User: The target is a bacterial HEPN domain-containing protein.

Target sequence: MTPEATGYLDKARRCLAFARTNLDVGLGNDAGRNAYLAAFHAAQALIFERTGRVAKSHHGVHAEFNRLAQDEARLDTGCRRFLAQSYNLKAVADYEIGADSEIPLDRAAMAVTGAGRFVERLAEALGINPA

Starting minibinder: MFEELKKIALSLLLKGKDDVSSFTKDGFFFEVFLDAEERILSVHIQDVESDEFLASLNYSFEKNPTEEEAEKIYEKMEKDVKKVIKKWLSQ

Folding the sequences together gives this model.
Amino acid sequence: MTPEATGYLDKARRCLAFARTNLDVGLGNDAGRNAYLAAFHAAQALIFERTGRVAKSHHGVHAEFNRLAQDEARLDTGCRRFLAQSYNLKAVADYEIGADSEIPLDRAAMAVTGAGRFVERLAEALGINPA
Amino acid sequence: MFEELKKIALSLLLKGKDDVSSFTKDGFFFEVFLDAEERILSVHIQDVESDEFLASLNYSFEKNPTEEEAEKIYEKMEKDVKKVIKKWLSQ
């Protein structure tokens, strides 16, 4: 695996660690946002390793991931859907009008669990063993 | 845009399994996905130029919908997508 793809995967793991801490202290919006970002950066790792390029925009990463994931035998359909499904959590955290919008903690916990599984599956597809 | 959106939405509903499909048309990125356990069909709409998230639209459905039921769900989605795009373009 290339150093660049390793770098994206390391960033994904860092976001996942932040999301777990956010969840532990009851910060639903931050936990949801960081769960999404963990998946986003793991997707960037895959895109870079497979194409030698990386998208910077959300729609670009999603488009490339959705295209490439179809050929990844190690990614089941629930895993392929996760990036799309979790993006709503960032949108709620960033785009909702009013400071009163909070992601319920049970939703955030499911997202953090899903992000952990997603990062693990992408690491396996890329041939990296977590230390 | 609606020919491809309809094709994807109906395919997901009739298969009834977790999946995602996406396409770009007329400057918009559409990401359509299905949660089989919750029985929700979703579409996310993003503006390509700005990368802004325009909407998350969600539709509940009965397990194993007929073609007629799936088409009714799509008709609701198409109506809502038209409103989202019209609002965005009027800004």
């Amino acid at each position: 695996m290339t150093p660049e793809a390793t770098g994206y995967l390391d960033k994904a793991r860092r976001c996942l660690a932040f999301a777990r801490t956010n969840l532990d202290v009851g910060l639903g919006n931050d936990a949801g946002r960081n769960a999404y970002l963990a998946a986003f950066h793991a997707a960037q790792a895959l895109i870079f390793e497979r194409t030698g390029r990386v998208a910077k925009s959300h729609h670009g990463v999603h488009a490339e991931f959705n295209r490439l994931a179809q050929d990844e035998a190690r990614l089941d359909t629930g895993c392929r859907r996760f990036l799309a499904q979790s993006y709503n959590l960032k949108a709620v955290a960033d785009y909702e009008i009013g400071a009163d919008s909070e992601i319920p903690l049970d939703r955030a916990a499911m997202a953090v669990t899903g992000a952990g599984r997603f990062v693990e599956r992408l690491a396996e597809a890329l041939g990296i063993n977590p230390a | 845009m609606f020919e491809e959106l309809k094709k994807i939405a109906l395919s997901l509903l009739l298969k009834g399994k977790d999946d995602v499909s996406s396409f770009t048309k007329d400057g918009f990125f559409f990401e359509v996905f299905l949660d089989a356990e919750e029985r929700i069909l979703s579409v996310h709409i993003q503006d390509v130029e700005s990368d802004e998230f325009l909407a998350s639209l969600n539709y509940s459905f009965e397990k194993n919908p007929t073609e007629e039921e799936a088409e009714k769900i799509y008709e609701k989605m198409e109506k809502d997508v038209k409103k989202v795009i019209k609002k965005w373009l009027s800004q």

All structures and effects on binding here are computed predictions, not measurements.

The first design is F2Y/F53N. The binder's Phe2, in helix 1, has no steady target contact, while its loop residue Phe53 rests against target Tyr87 and Ala91. What happens?

Model: Predicted binding is improved, and this design becomes the incumbent. Tyr2 makes no steady contact either, and Asn53 keeps only Tyr87. Binder His44 gains contact with target Ala84 and Tyr87, while binder Gln46 trades Tyr87 for a hydrogen bond to the target's His59 backbone. These adjustments may help, but neither change can be credited alone.

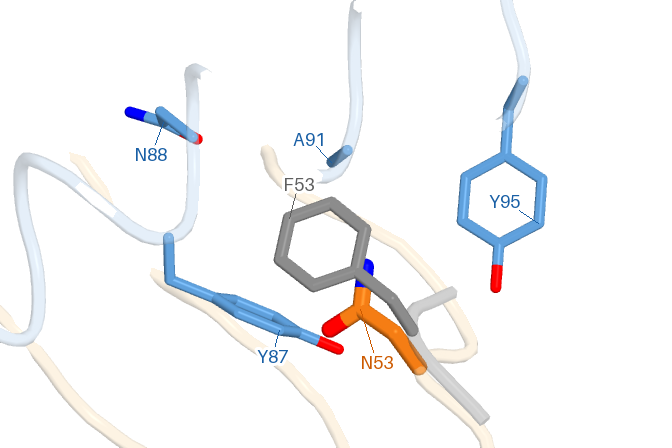
F53N, with the old side chain gray, the new one orange, and target Tyr87, Asn88, Ala91 and Tyr95 blue. Only one of the repeated predictions is pictured each time, with dashes for its possible hydrogen bonds; the text counts only contacts that most of the models share.

User: What about F29L? Phe29, on strand 2, lies against target His59, His62 and Ala63.

Model: It is predicted to destabilize the complex greatly. No reliable pose emerges, perhaps because leucine cannot cover this helical patch as a flat ring does.

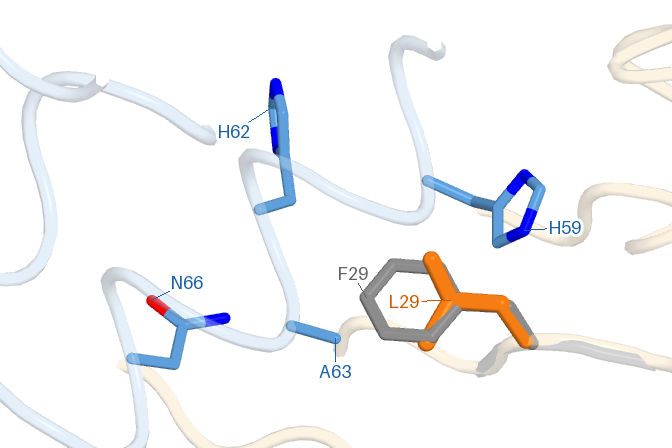
F29L overlaid on the incumbent's pose, beside target His59, His62, Ala63 and Asn66.

User: And D19E/F33Y? Asp19 on strand 1 forms a salt bridge with target Arg80, and Phe33 on strand 2 touches target Arg81, Ala84 and Gln85.

Model: Predicted binding is reduced. Tyr33 keeps those contacts and adds a hydrogen bond to target Asn88, but Glu19 loses the salt bridge. The longer acid may misplace its charge, though either change could be responsible.

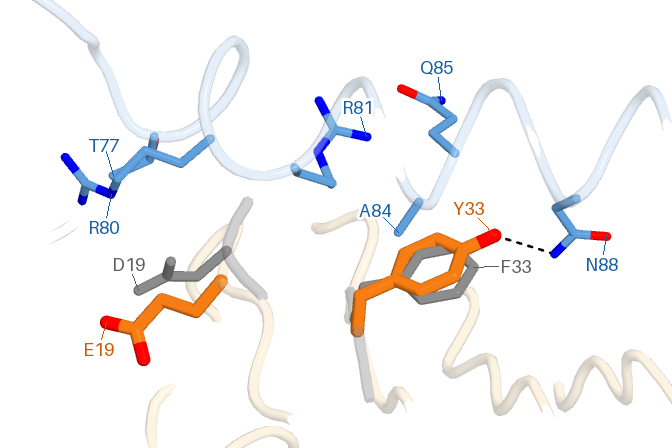
D19E/F33Y among target Arg80, Arg81, Ala84, Gln85 and Asn88.

User: Binder Val20, on strand 1, sits against target Asn66, Arg80 and Arg81. How does V20I fare?

Model: The change is predicted to destabilize the complex. Ile20 keeps the same partners, while binder Phe33 moves from target Arg81 to Asn88. The extra bulk may disturb neighbouring packing.

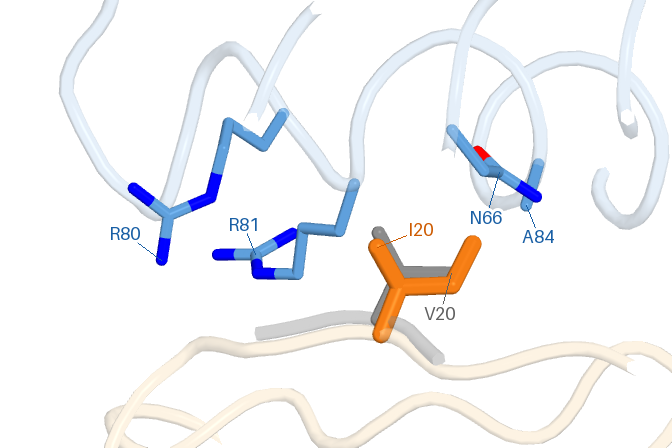
V20I with target Asn66, Arg80, Arg81 and Ala84.

User: D19Q/D47Q replaces Asp19, the partner of target Arg80, and Asp47, which has no steady contact from strand 3. What follows?

Model: Predicted binding is sharply reduced. Neither glutamine holds a contact, and hydrogen bonds from binder Asp18, Ser22 and His44 to the target disappear. Losing the salt bridge plausibly loosens the interface, but that change is not isolated.

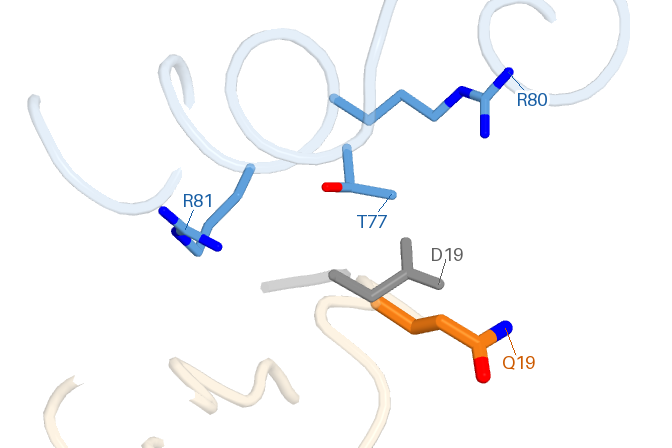
D19Q near target Thr77, Arg80 and Arg81.

User: What about D19Y/F33L, replacing that same acid and the ring against target Arg81, Ala84 and Gln85?

Model: Together they are predicted to destabilize the complex strongly. The binder shifts, Tyr19 only grazes target Gln70 and Arg81, and Leu33 keeps just Ala84 and Gln85. Both lost charge and thinner packing may contribute.

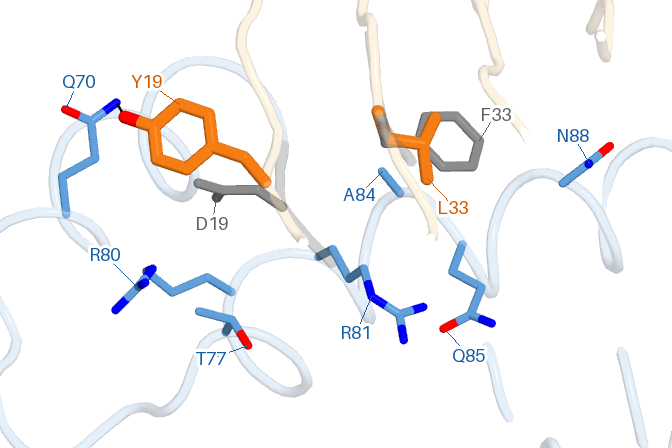
D19Y/F33L with target Gln70, Arg80, Arg81, Ala84 and Gln85.

User: And V20W/F29Y? Val20 touches target Asn66, Arg80 and Arg81, while Phe29 covers target His59, His62 and Ala63.

Model: Predicted binding is greatly reduced, and the binder cannot be placed reliably. Since even isoleucine is unfavorable at position 20, tryptophan probably crowds the site, although Tyr29 may share the blame.

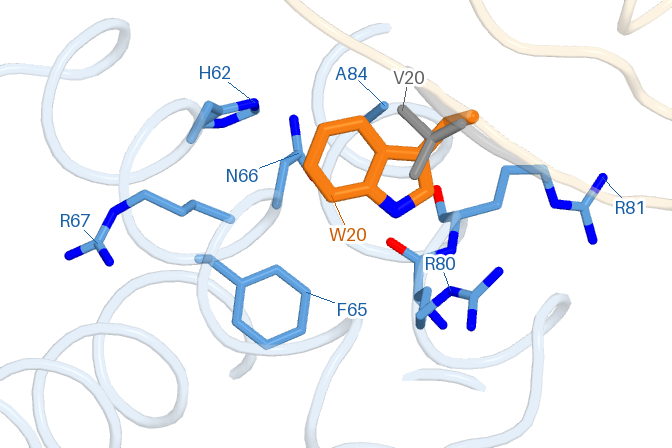
V20W overlaid on the incumbent's pose, among target His62, Phe65, Asn66, Arg80 and Arg81.

User: The binder's loop residue Asn53 touches target Tyr87. What does N53M do?

Model: Predicted binding is essentially unchanged, so Asn53 stays. Methionine also reaches Tyr87, suggesting that this contact accepts polar or nonpolar side chains. Binder His44 and Gln46 lose their hydrogen bonds to the target backbone without evident net cost.

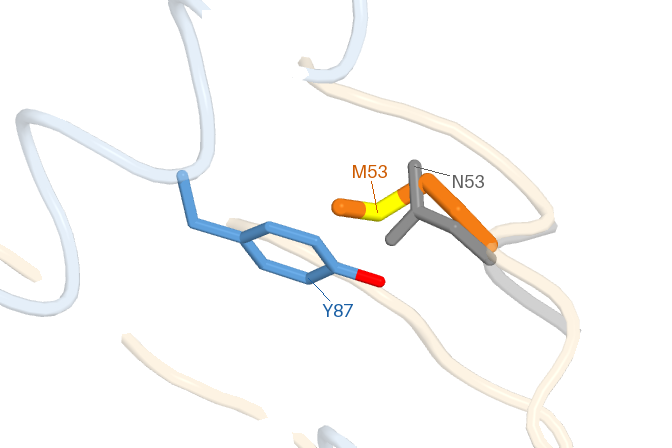
N53M beside target Tyr87.

User: Binder Asp51, in a loop, touches target Ser57 and His58, and hydrogen-bonds to the His58 and His59 backbone and the His59 side chain. What about D51N?

Model: It is predicted to destabilize the complex severely, leaving no dependable pose. Asparagine is similar in size but neutral, with a donor in place of an accepting oxygen. The site therefore seems to need the carboxylate, which suits the exposed backbone amides at the start of a helix.

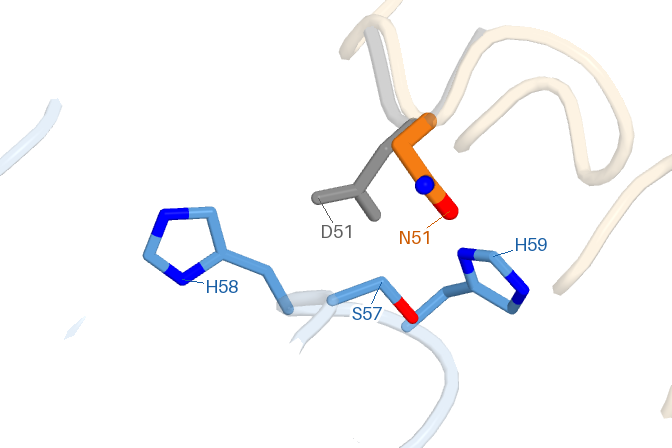
D51N overlaid on the incumbent's pose, with target Ser57, His58 and His59.

User: How about D47S, where the binder's aspartate has no steady target contact?

Model: Predicted binding stays about the same, and the incumbent stands. Ser47 merely brushes target His59. This tolerance suggests that D19Q is the costlier part of D19Q/D47Q.

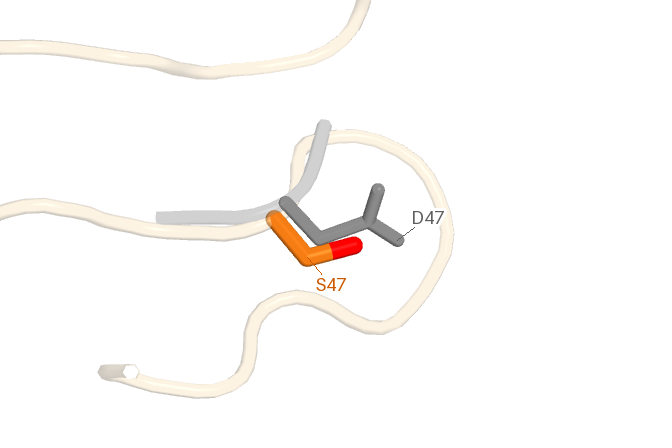
D47S, with no target residue close enough to draw.

User: What does F29Y do alone, at the ring facing target His59, His62 and Ala63?

Model: Predicted binding is reduced. Tyr29 keeps that packing and adds hydrogen bonds to target Asn66 and the Ala63 backbone, so the contacts do not explain the loss. The larger drop with V20W/F29Y points to further harm from tryptophan.

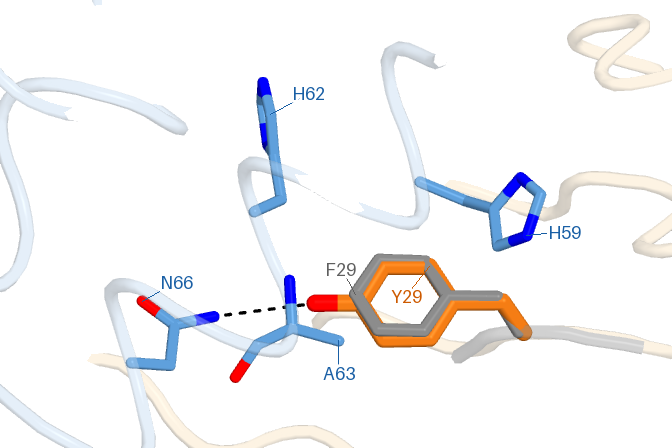
F29Y against target His59, His62, Ala63 and Asn66.

User: Binder Gln46, on strand 3, hydrogen-bonds to the target's His59 backbone. What happens with Q46F?

Model: The change is predicted to stabilize the complex and joins the incumbent. Phe46 gives up the hydrogen bond but nestles against target His58, His59 and Tyr87. A ring probably fills the space among these aromatic residues better than a flexible amide.

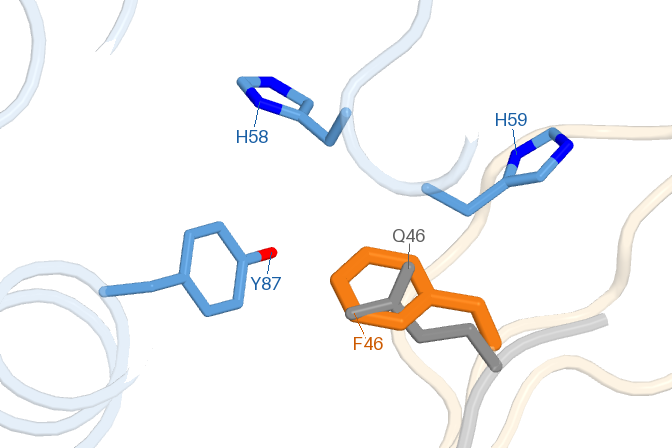
Q46F among target His58, His59 and Tyr87.

User: And D51L? Asp51 now lies against target Ser57, His58 and His59, still hydrogen-bonding to the histidines.

Model: Predicted binding is drastically reduced, with no trustworthy pose. Leucine's side chain offers neither charge nor hydrogen bonds, which supports the need for a carboxylate.

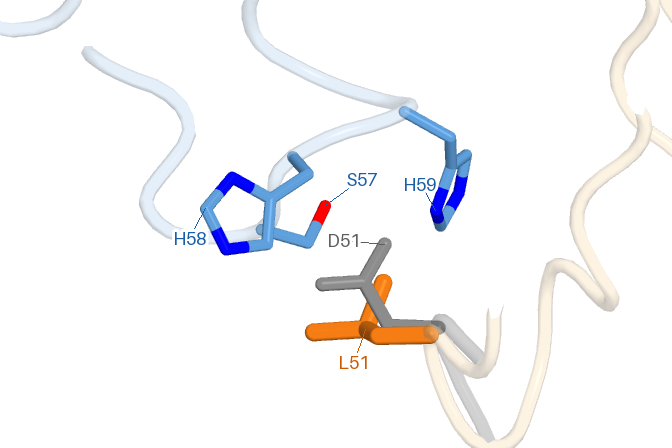
D51L overlaid on the incumbent's pose, beside target Ser57, His58 and His59.

User: Binder Ser56, on strand 4, only skims target Tyr87, Asn88 and Ala91. How does S56A fare?

Model: It leaves predicted binding about level and is not kept. Ala56 grazes Asn88 and Ala91, while binder His44 switches its hydrogen bond from the target's Ala84 backbone to Asn88. The serine hydroxyl seems dispensable.

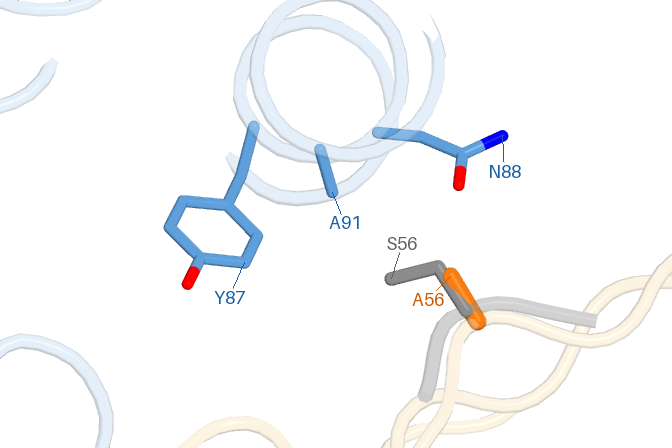
S56A near target Tyr87, Asn88 and Ala91.

User: What about F29S, at the phenylalanine resting on target His59, His62 and Ala63?

Model: This is predicted to destabilize the complex markedly. Ser29 reaches only His59, probably because it is too small to span the patch.

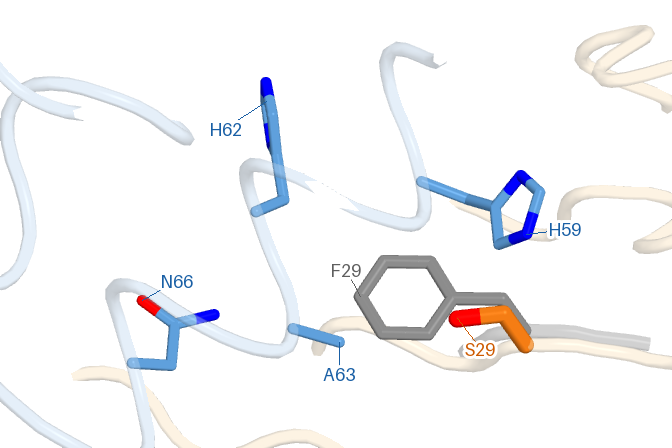
F29S with target His59, His62, Ala63 and Asn66.

User: Binder Glu31, on strand 2, hydrogen-bonds to target His62 and Asn66 and lies against His62 and Ala84. What does E31A do?

Model: Predicted binding is reduced. Ala31 has no steady contact, and binder Asp35 loses its salt bridge to target Arg81. Glutamate's reach and polar tip likely help secure the sheet against the target's helices.

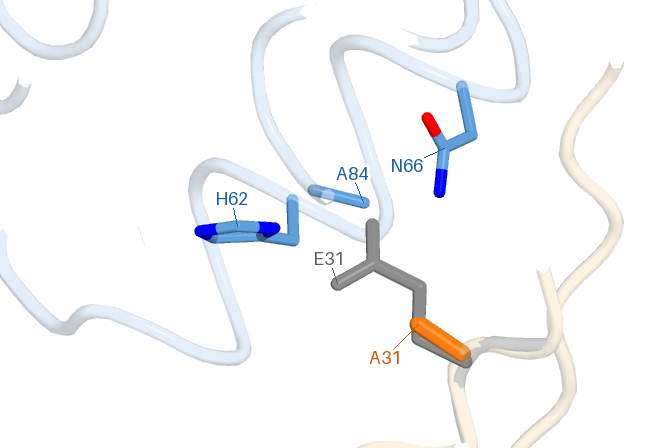
E31A facing target His62, Asn66 and Ala84.

User: And S42A/D51G? Ser42 on strand 3 brushes target Asn88, while Asp51 engages target Ser57, His58 and His59.

Model: The pair is predicted to destabilize the complex greatly. The binder repositions, with Ala42 making no steady contact and Gly51 only grazing target Thr77. Given the other position 51 variants, losing aspartate is the likelier cause.

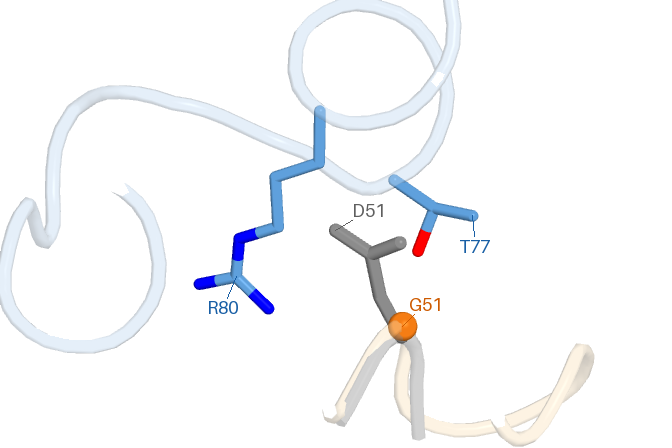
D51G, with the incumbent overlaid on the new pose near target Thr77 and Arg80.

User: Binder His44, on strand 3, touches target Ala84, Tyr87 and Asn88 and hydrogen-bonds to the Ala84 backbone. What about H44N?

Model: Predicted binding is improved, making this the incumbent. Asn44 retains the backbone bond and the contact with Asn88, to which it now also hydrogen-bonds. Binder Asp18 gains packing against target Thr77 and Gly78, as does binder Asp35 against target Arg81. The compact amide may let the sheet settle more snugly.

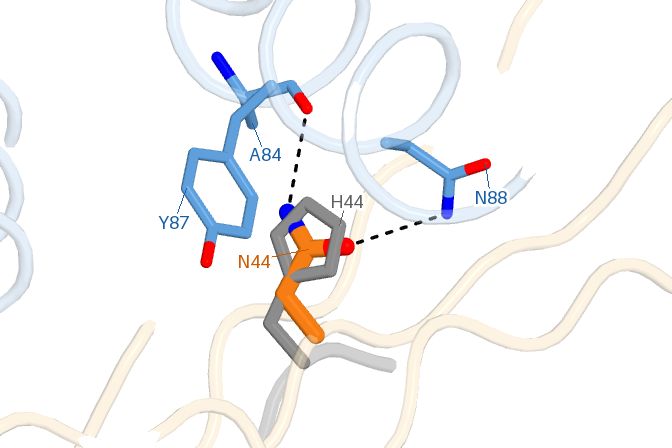
H44N beside target Ala84, Tyr87 and Asn88.

User: Which design is best overall, and what does this target want from a binder?

Model: The best carries F2Y/H44N/Q46F/F53N. Its predicted binding is greatly improved over the start, and its interface is modelled with confidence.

Final sequence: MYEELKKIALSLLLKGKDDVSSFTKDGFFFEVFLDAEERILSVNIFDVESDENLASLNYSFEKNPTEEEAEKIYEKMEKDVKKVIKKWLSQ

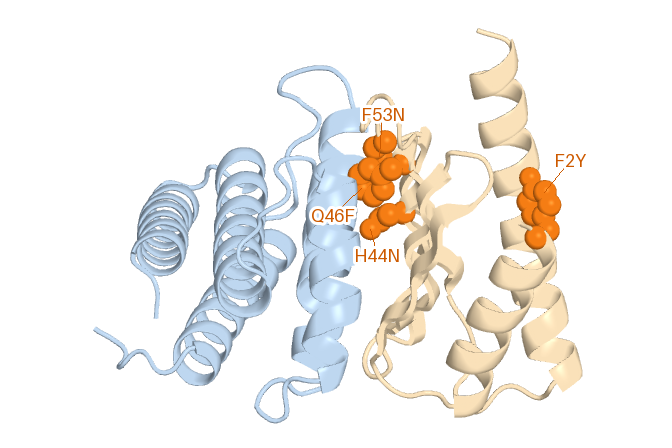
The final complex, with the target pale blue, the binder pale orange and side chains that differ from the start as orange spheres.

The predictions favor a sheet laid against the target's helices with well-placed acids. The clearest need is binder Asp51 at target His58 and His59. Binder Glu31 links target His62 and Asn66, and binder Asp19 pairs with target Arg80, though it is never changed alone. Binder Asp18 and Asp35 form salt bridges to target Arg81, but their importance is untested.

For packing, the predictions favor phenylalanine at binder positions 29 and 46, around the target's histidines, and compact valine at 20. A small amide at 44 suits target Ala84 and Asn88. Binder Phe33 lies against the same helix, but its replacements come only alongside changes at 19. Positions 47, 53 and 56 show some tolerance.

They argue against replacing Asp51 or Asp19, trimming Glu31 to alanine, enlarging Val20, or exchanging Phe29, even for a tyrosine that adds hydrogen bonds.